Mutating a nanobody against bacterial adenosylcobinamide kinase

The target, adenosylcobinamide kinase: MESEKRIFFVTGGSRSGKSAYAQKLAESWEGRLLYVATAEGRDEEMEKRILKHREARGERWETLETPLDLVLAVERAKEYGGALIDCLTLWTSNLMERYGEDEASICGEADRFVAALRSSRARIVVVTGEVGLGIVPADPYTRRFRDLAGIINQKVCAASDSAYFIVAGRGLPLE

The starting nanobody, numbered sequentially rather than by an antibody scheme: EVQLVESGGGLVQAGGSLRLSCVASGIFIEYHMLAWYRQPPGNERDWVATIFRTKTFSADSVKGRFTVSRDNAKNTLYLQMNSLEPEDTATYYCWDVFENIWGQGTLVTVSS

Backbone model:
Amino acid sequence: MESEKRIFFVTGGSRSGKSAYAQKLAESWEGRLLYVATAEGRDEEMEKRILKHREARGERWETLETPLDLVLAVERAKEYGGALIDCLTLWTSNLMERYGEDEASICGEADRFVAALRSSRARIVVVTGEVGLGIVPADPYTRRFRDLAGIINQKVCAASDSAYFIVAGRGLPLE
Amino acid sequence: EVQLVESGGGLVQAGGSLRLSCVASGIFIEYHMLAWYRQPPGNERDWVATIFRTKTFSADSVKGRFTVSRDNAKNTLYLQMNSLEPEDTATYYCWDVFENIWGQGTLVTVSS
């Protein structure tokens, strides 16, 4: 019945333009838009940078700061024409800070988010960084982050209707 | 745009100390996984130290001598290097693991 694409996965390297691409994609939808930030204002300098980014996005956008609870983000997205979740890379690091070595809990959070994406009718674009194309880190902790980020990206991408790798501001569709 | 700029390198005698700085822009340094690497002349880039939130990790060759830290308000990563040895001579780079971005490096020369 439904062939309409709702869940979009956008990945790419630093300076790829992935955030701008995702924003432009979301702005093709009608109505108000929800920007979901996995960063939070922990100090005055960070709050200034967050405010600057909100102003640059424009009046269509409302902001939800939710470092850990992406299920909430999916629930709130129903009230909007669509939502942009920025980003899974930082979300992964927040989960590692929250759960430490408990990888089962980290993967459990990812599974709950995926379940929410699959059961929602909201339009959502999820932004992440591609971490597998860099050097293999020499220290075990950085390797663990790289591995977890990869696992989470795969889980979320599998729940998406469309995926894009962004390079030089251009989107390459992924199957 | 994400940028990392290292500074604080120079010439120092064996046994001396230096503090390297890496000033970041375009990111919130507190949330990122950041590392110091070094490249001795004519050699590969070697891992020195990593910082993630409140945790730090160092290579065995520098444990007890080098300390990685950061100042979130200045958005700056530091490497305090003590008891320097000639084999510490290298160009030192900071690396943002999440963005896969390197700085341009700062040269440290340790004379015997």

Every structure and every verdict on binding here comes from prediction, and none has been measured.

What happens when the nanobody takes two mutations, methionine 33 to phenylalanine and phenylalanine 52 to histidine? Met33, in CDR1, lies against the target's Tyr141, Thr142 and Phe145, while Phe52, in CDR2, touches Ser93 and Tyr141. Predicted binding is stronger, and this design becomes the template, the best so far and the base for the next step. Phe33 keeps the old contacts and adds the target's Met96, and His52 hydrogen-bonds to Ser93 and Tyr141. Fuller hydrophobic contact and a ring that can pair with hydroxyl groups may both help.

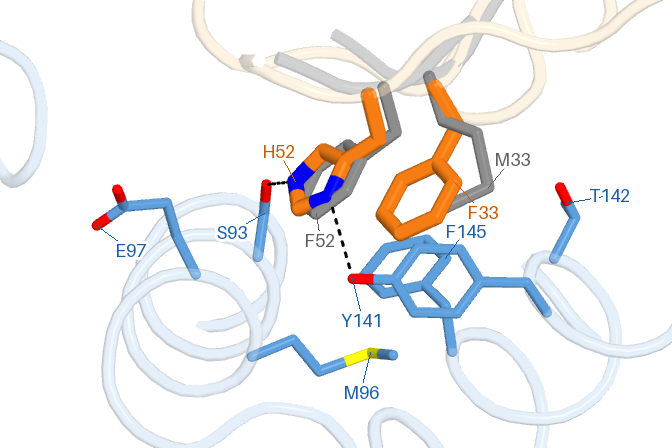
Methionine 33 to phenylalanine and phenylalanine 52 to histidine near the target's Ser93, Met96 and Tyr141, with old side chains gray, new ones orange and target residues blue. In every panel, a dashed line is a polar contact in that particular model; the text follows the consensus of the predictions, so the two can differ.

How does the template respond to phenylalanine 57 to tyrosine with phenylalanine 98 to tyrosine? Phe57, in CDR2, rests on the target's Tyr141, and Phe98, in CDR3, meets Thr89, Leu90, Ser93 and Phe145. Predicted binding is much weaker, so the template stays. Tyr57 retains its partner, but Tyr98 shifts toward the target's Cys87 and Val131, keeping only Thr89 of its former neighbors. Its hydroxyl may fit this largely nonpolar site poorly, though either mutation could be responsible.

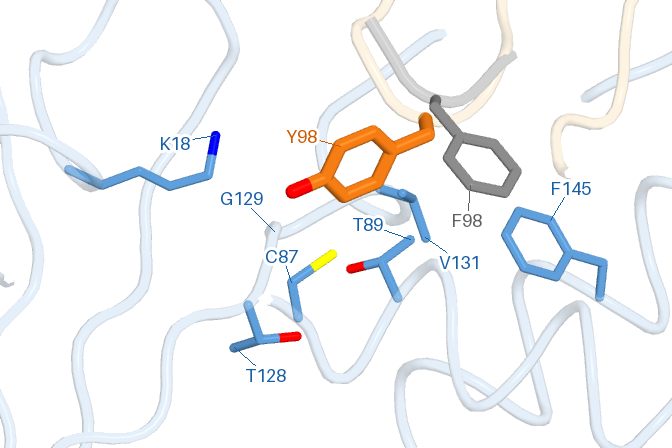
Phenylalanine 98 to tyrosine among the target's Cys87, Thr89, Val131 and Phe145.

What does lysine 55 to arginine do? Lys55, in CDR2, leans on the target's Tyr141. Predicted binding is about the same, and the mutation is set aside. Arg55 adds a salt bridge to the target's Glu97 and a hydrogen bond to the Met96 backbone, but the nanobody's first two residues lose their bonds to the target's Arg15. Gains and losses may cancel.

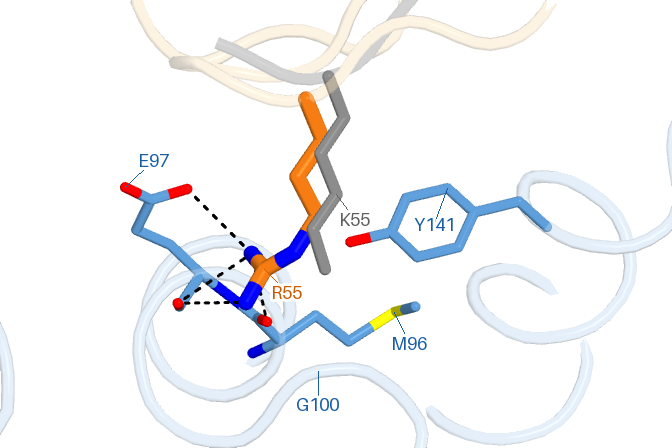
Lysine 55 to arginine beside the target's Met96, Glu97 and Tyr141.

What if lysine 55 to arginine is paired with arginine 53 to glycine? In the template's CDR2, Lys55 touches the target's Tyr141, and Arg53 touches Glu97 while sitting near the positively charged Arg42. The pair is predicted to boost binding and gives a new template. Arg55 hydrogen-bonds to the backbone of the target's Met96 and Glu97, and the nanobody's Tyr31 gains a hydrogen bond to Arg42. Since Arg55 alone makes little difference, Gly53 probably matters, perhaps by relieving repulsion from Arg42.

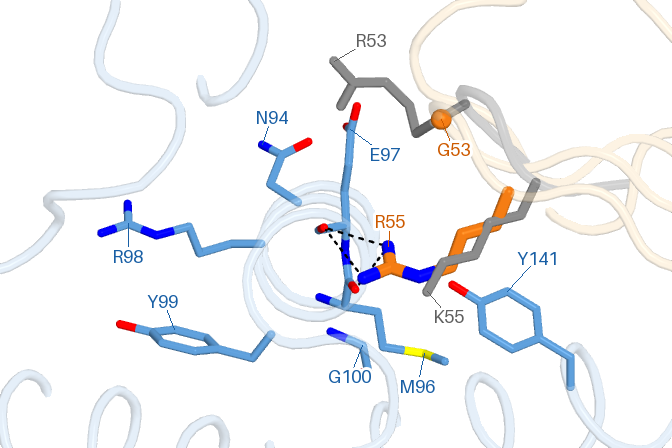
Arginine 53 to glycine and lysine 55 to arginine near the target's Met96, Glu97 and Tyr141.

How does asparagine 100 to arginine fare? Asn100, in CDR3, sits against the target's Ile135. This mutation is predicted to diminish binding and is dropped. Arg100 touches the target's Gly134 and hydrogen-bonds to the Glu130 backbone, while the nanobody's Trp95 loses contact with Ile135. The long side chain may disturb hydrophobic packing that is worth more than the new bond.

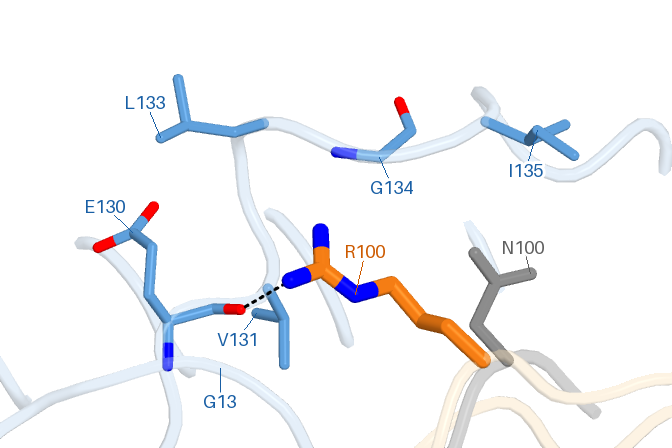
Asparagine 100 to arginine near the target's Glu130, Gly134 and Ile135.

What comes of threonine 54 to aspartate with phenylalanine 98 to tyrosine? Thr54, in CDR2, only grazes the target's Glu97, whereas Phe98 contacts Thr89, Leu90, Ser93 and Phe145. Predicted binding is weaker, and neither mutation is kept. Asp54 finds no lasting partner, and Tyr98 again trades the target's Leu90, Ser93 and Phe145 for Val131. The repeated shift casts suspicion on the tyrosine, although a negative charge near Glu97 could also hurt.

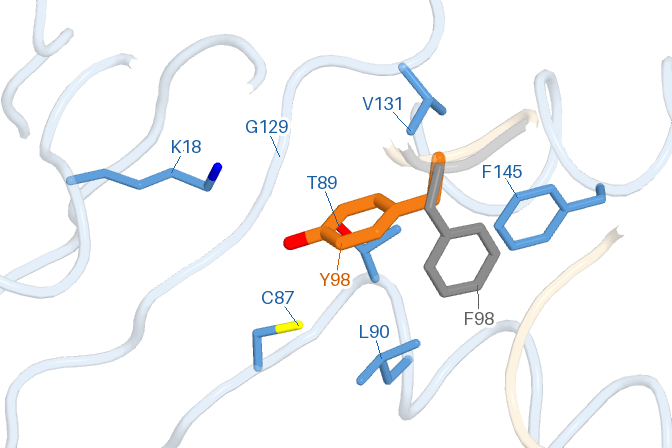
Phenylalanine 98 to tyrosine near the target's Thr89, Leu90, Val131 and Phe145.

What is the effect of threonine 50 to phenylalanine with phenylalanine 57 to leucine? Both are in CDR2, where Thr50 hydrogen-bonds to the target's Asp139 and Phe57 touches Tyr141. Together they are predicted to diminish binding sharply, and the template stands. Phe50 touches both target residues but cannot make the hydrogen bond, and Leu57 has no consistent contact. The nanobody's Phe33 also loses the target's Ser93 and Met96, so the damage may spread beyond the mutated sites.

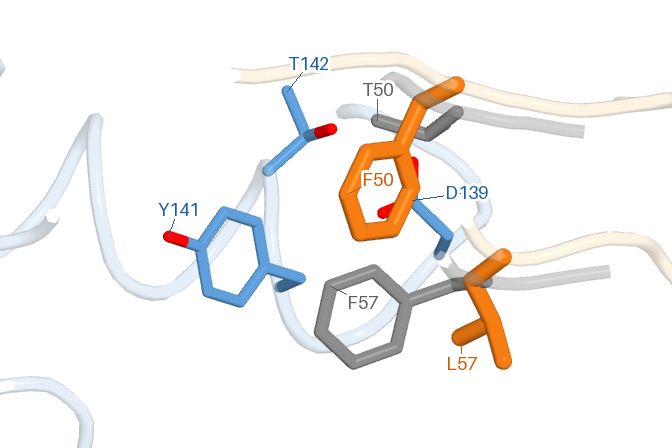
Threonine 50 to phenylalanine and phenylalanine 57 to leucine by the target's Asp139 and Tyr141.

What follows from glycine 26 to tyrosine with isoleucine 27 to valine? These CDR1 residues only brush the target's Arg49. Predicted binding hardly changes, so the template is retained. Val27 settles against Arg49, while Tyr26 stays at the fringe. Both positions seem too peripheral for these substitutions to count for much.

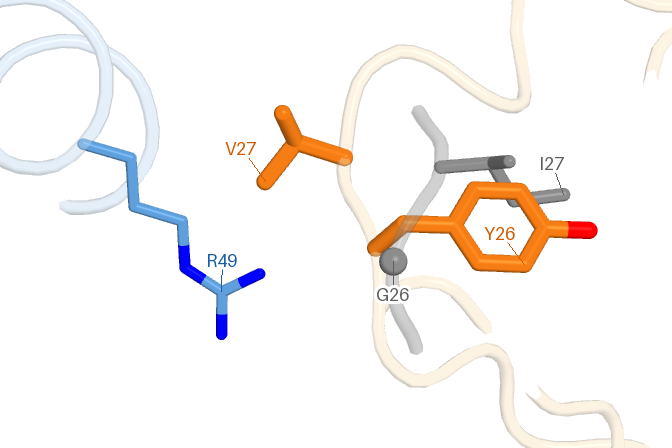
Glycine 26 to tyrosine and isoleucine 27 to valine near the target's Arg49.

What about histidine 52 to asparagine? His52 hydrogen-bonds to the target's Tyr141 and to both the side chain and backbone of Ser93, and it also touches Met96 and Glu97. Predicted binding is far weaker, and the histidine stays. Asn52 preserves the side-chain hydrogen bonds but loses the backbone bond and the packing against Ser93, Met96 and Glu97. Polarity alone appears insufficient here, and the ring probably supplies the shape that fills the site.

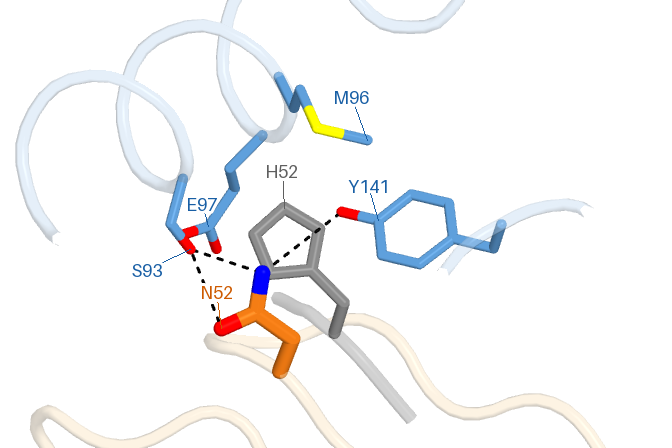
Histidine 52 to asparagine among the target's Ser93, Met96, Glu97 and Tyr141.

Where do arginine 55 to tryptophan and phenylalanine 57 to proline lead? Both old residues touch the target's Tyr141, and Arg55 also hydrogen-bonds to the backbone of Met96 and Glu97. The two are predicted to diminish binding greatly and are discarded. Trp55 still meets Tyr141 but makes neither backbone bond, and Pro57 scarcely reaches the target. Those losses could explain the result, as could proline's constraint on the nanobody's backbone.

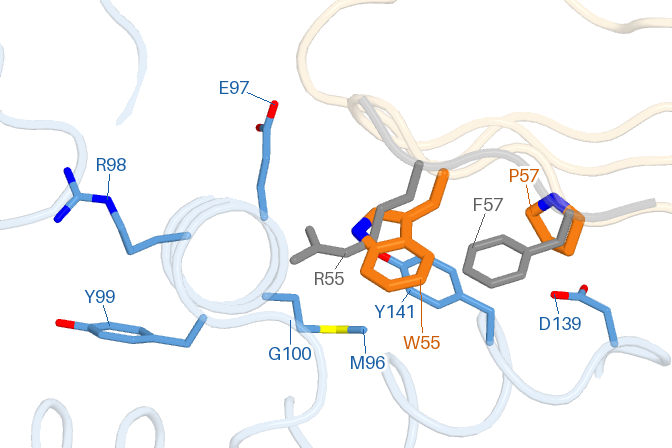
Arginine 55 to tryptophan and phenylalanine 57 to proline near the target's Met96, Glu97 and Tyr141.

What does phenylalanine 98 to leucine bring? Phe98 lies among the target's Thr89, Leu90, Ser93 and Phe145. On its own, this mutation is predicted to boost binding, and it enters the template. Leu98 keeps all of those neighbors except Ser93, and the nanobody's Glu1 regains a salt bridge to the target's Arg15. A smaller nonpolar side chain may sit more comfortably here, which would also fit the displacement of the larger tyrosine.

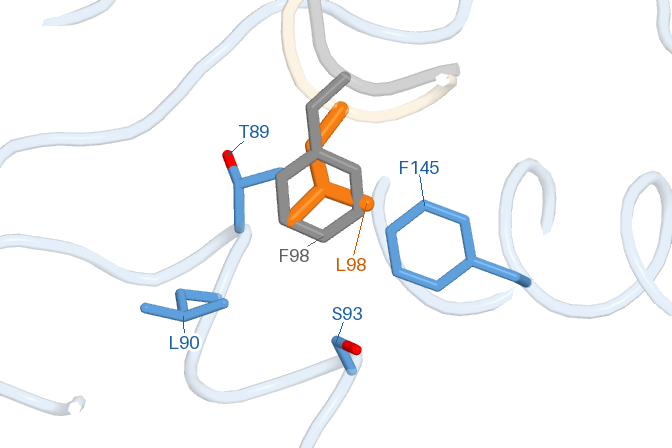
Phenylalanine 98 to leucine among the target's Thr89, Leu90, Ser93 and Phe145.

How do tyrosine 31 to phenylalanine and phenylalanine 33 to tyrosine play out in CDR1? Tyr31 touches the target's Ala39 and Leu90 and hydrogen-bonds to the Glu40 backbone, while Phe33 contacts Ser93, Met96, Tyr141, Thr142 and Phe145. Predicted binding is much weaker, leaving the template in place. Phe31 loses the Glu40 bond and moves toward the target's Arg42 and Glu97, and Tyr33 loses Tyr141. A hydroxyl may anchor the first ring and hinder the second, but this step cannot separate the two effects.

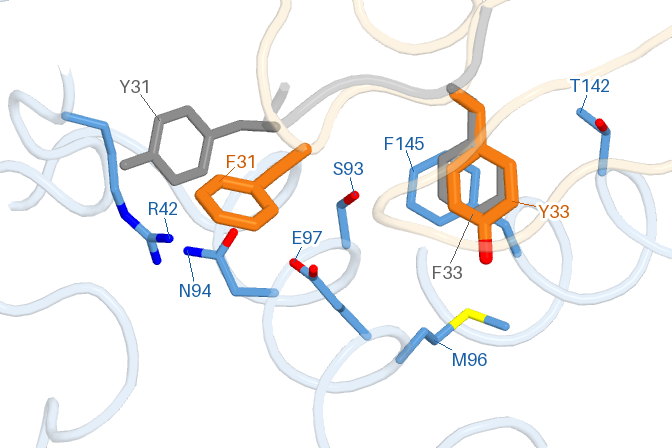
Tyrosine 31 to phenylalanine and phenylalanine 33 to tyrosine near the target's Arg42, Ser93, Glu97 and Phe145.

What happens with asparagine 100 to aspartate? In this template, Asn100 makes only glancing contact with the target's Gly134 and Ile135. Predicted binding is essentially unchanged, and the asparagine remains. Asp100 likewise just skims Ile135. Being similar in size, it may avoid the disturbance seen with arginine.

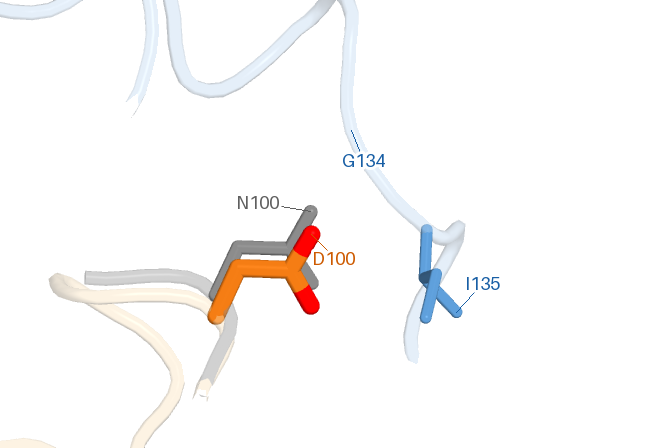
Asparagine 100 to aspartate beside the target's Gly134 and Ile135.

Does glycine 26 to histidine make a difference? Gly26 now shares a backbone-to-backbone hydrogen bond with the target's Ile50. Predicted binding stays about level, so the template does too. His26 loses that bond and only brushes the target's Arg49, but the nanobody's Phe28 gains contact with Arg49, and its Glu30 and Tyr31 gain contacts with Arg42. This edge of the interface seems able to rearrange at little cost.

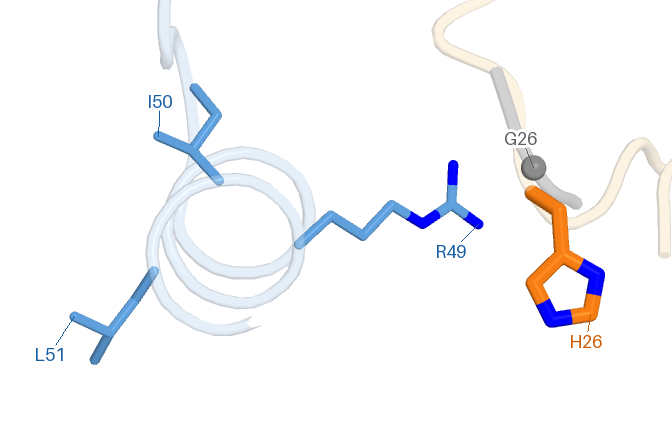
Glycine 26 to histidine near the target's Arg49, Ile50 and Leu51.

What results from tyrosine 31 to proline with phenylalanine 33 to asparagine? Tyr31 engages the target's Ala39, Glu40, Leu90 and Ser93, and Phe33 spans Ser93, Met96, Tyr141, Thr142 and Phe145. Predicted binding is weaker, and both mutations are left behind. Pro31 keeps Leu90 and a backbone bond to Ser93 but loses Ala39 and Glu40, while Asn33 has only a hydrogen bond to Ser93. That bond probably cannot replace the contacts of two rings.

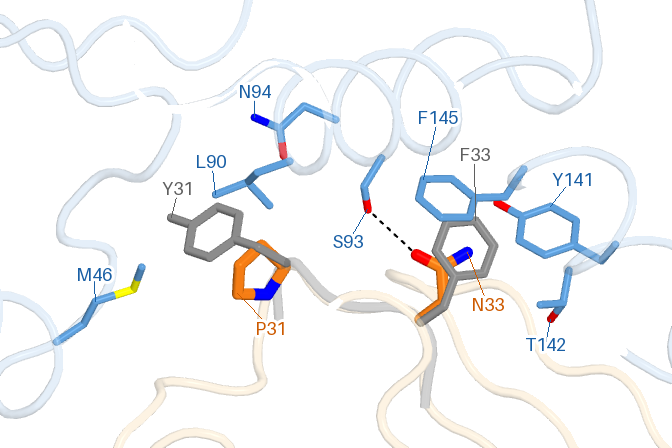
Tyrosine 31 to proline and phenylalanine 33 to asparagine near the target's Leu90, Ser93, Tyr141 and Phe145.

What if glutamate 30 to arginine accompanies asparagine 100 to aspartate? Glu30, in CDR1, forms a salt bridge with the target's Arg42, and Asn100 lightly touches Gly134 and Ile135. The pair is predicted to leave binding much as it is and is not adopted. Arg30 gives up the bridge and only grazes the target's Glu97, while Asp100 rests against Ile135. Because Asp100 alone has little effect, the salt bridge looks dispensable.

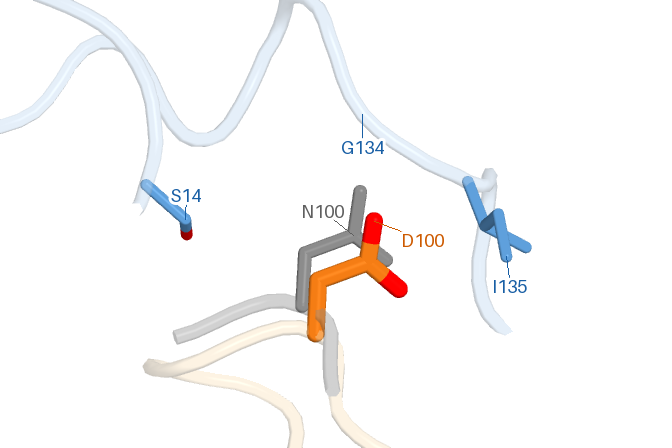
Asparagine 100 to aspartate near the target's Ser14, Gly134 and Ile135.

How does the template take phenylalanine 33 to leucine with valine 97 to isoleucine? Phe33 and the CDR3 residue Val97 share the target's Thr142 and Phe145, and Phe33 also reaches Ser93, Met96 and Tyr141. Predicted binding is about the same, and the template is unchanged. Leu33 loses Ser93 and Met96, while Ile97 keeps valine's partners. The patch seems to accept more than one nonpolar combination, perhaps because one side chain grows as the other shrinks.

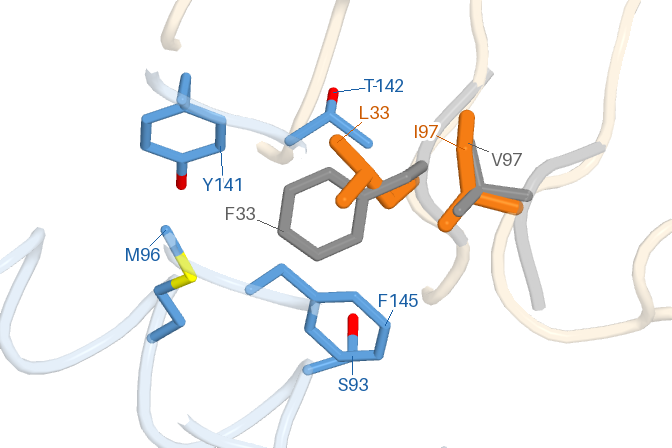
Phenylalanine 33 to leucine and valine 97 to isoleucine by the target's Tyr141, Thr142 and Phe145.

The best design overall is therefore the template carrying Phe33, His52, Gly53, Arg55 and Leu98. Its predicted binding is far stronger than that of the starting nanobody, and its interface is modelled with confidence.

Its sequence: EVQLVESGGGLVQAGGSLRLSCVASGIFIEYHFLAWYRQPPGNERDWVATIHGTRTFSADSVKGRFTVSRDNAKNTLYLQMNSLEPEDTATYYCWDVLENIWGQGTLVTVSS

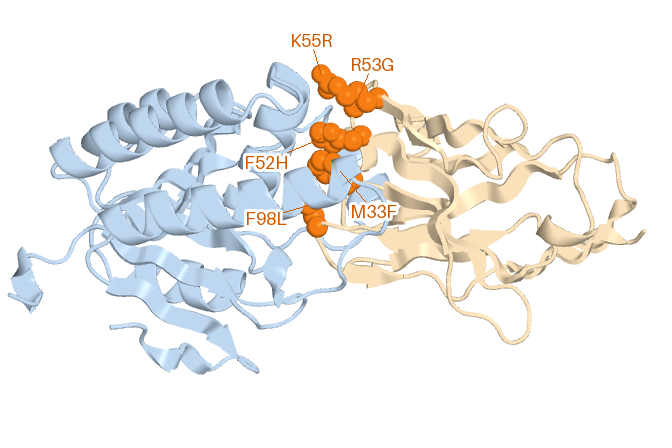
The whole final complex, with the target pale blue, the nanobody pale orange and the side chains that differ from the start as orange spheres.

For this target, the predictions favor nonpolar side chains at nanobody positions 33, 97 and 98, covering the surface around the target's Leu90, Tyr141, Thr142 and Phe145, with leucine preferred to an aromatic ring at 98. They favor histidine at 52, which both fills space and hydrogen-bonds to the target's Ser93 and Tyr141, and glycine at 53 together with arginine at 55. The nanobody's Tyr31, Thr50 and Phe57, which meet the target's Glu40 backbone, Asp139 and Tyr141 respectively, seem worth keeping, though each is changed only alongside another mutation. Nanobody positions 26, 27 and 30 look more forgiving.

The predictions weigh against asparagine at nanobody position 52 and arginine at 100 and, less certainly, against tyrosine at 98, polar groups at 33 and a positive charge at 53 near the target's Arg42. Above all, they favor hydrogen bonds that add to close packing over those that come at its expense.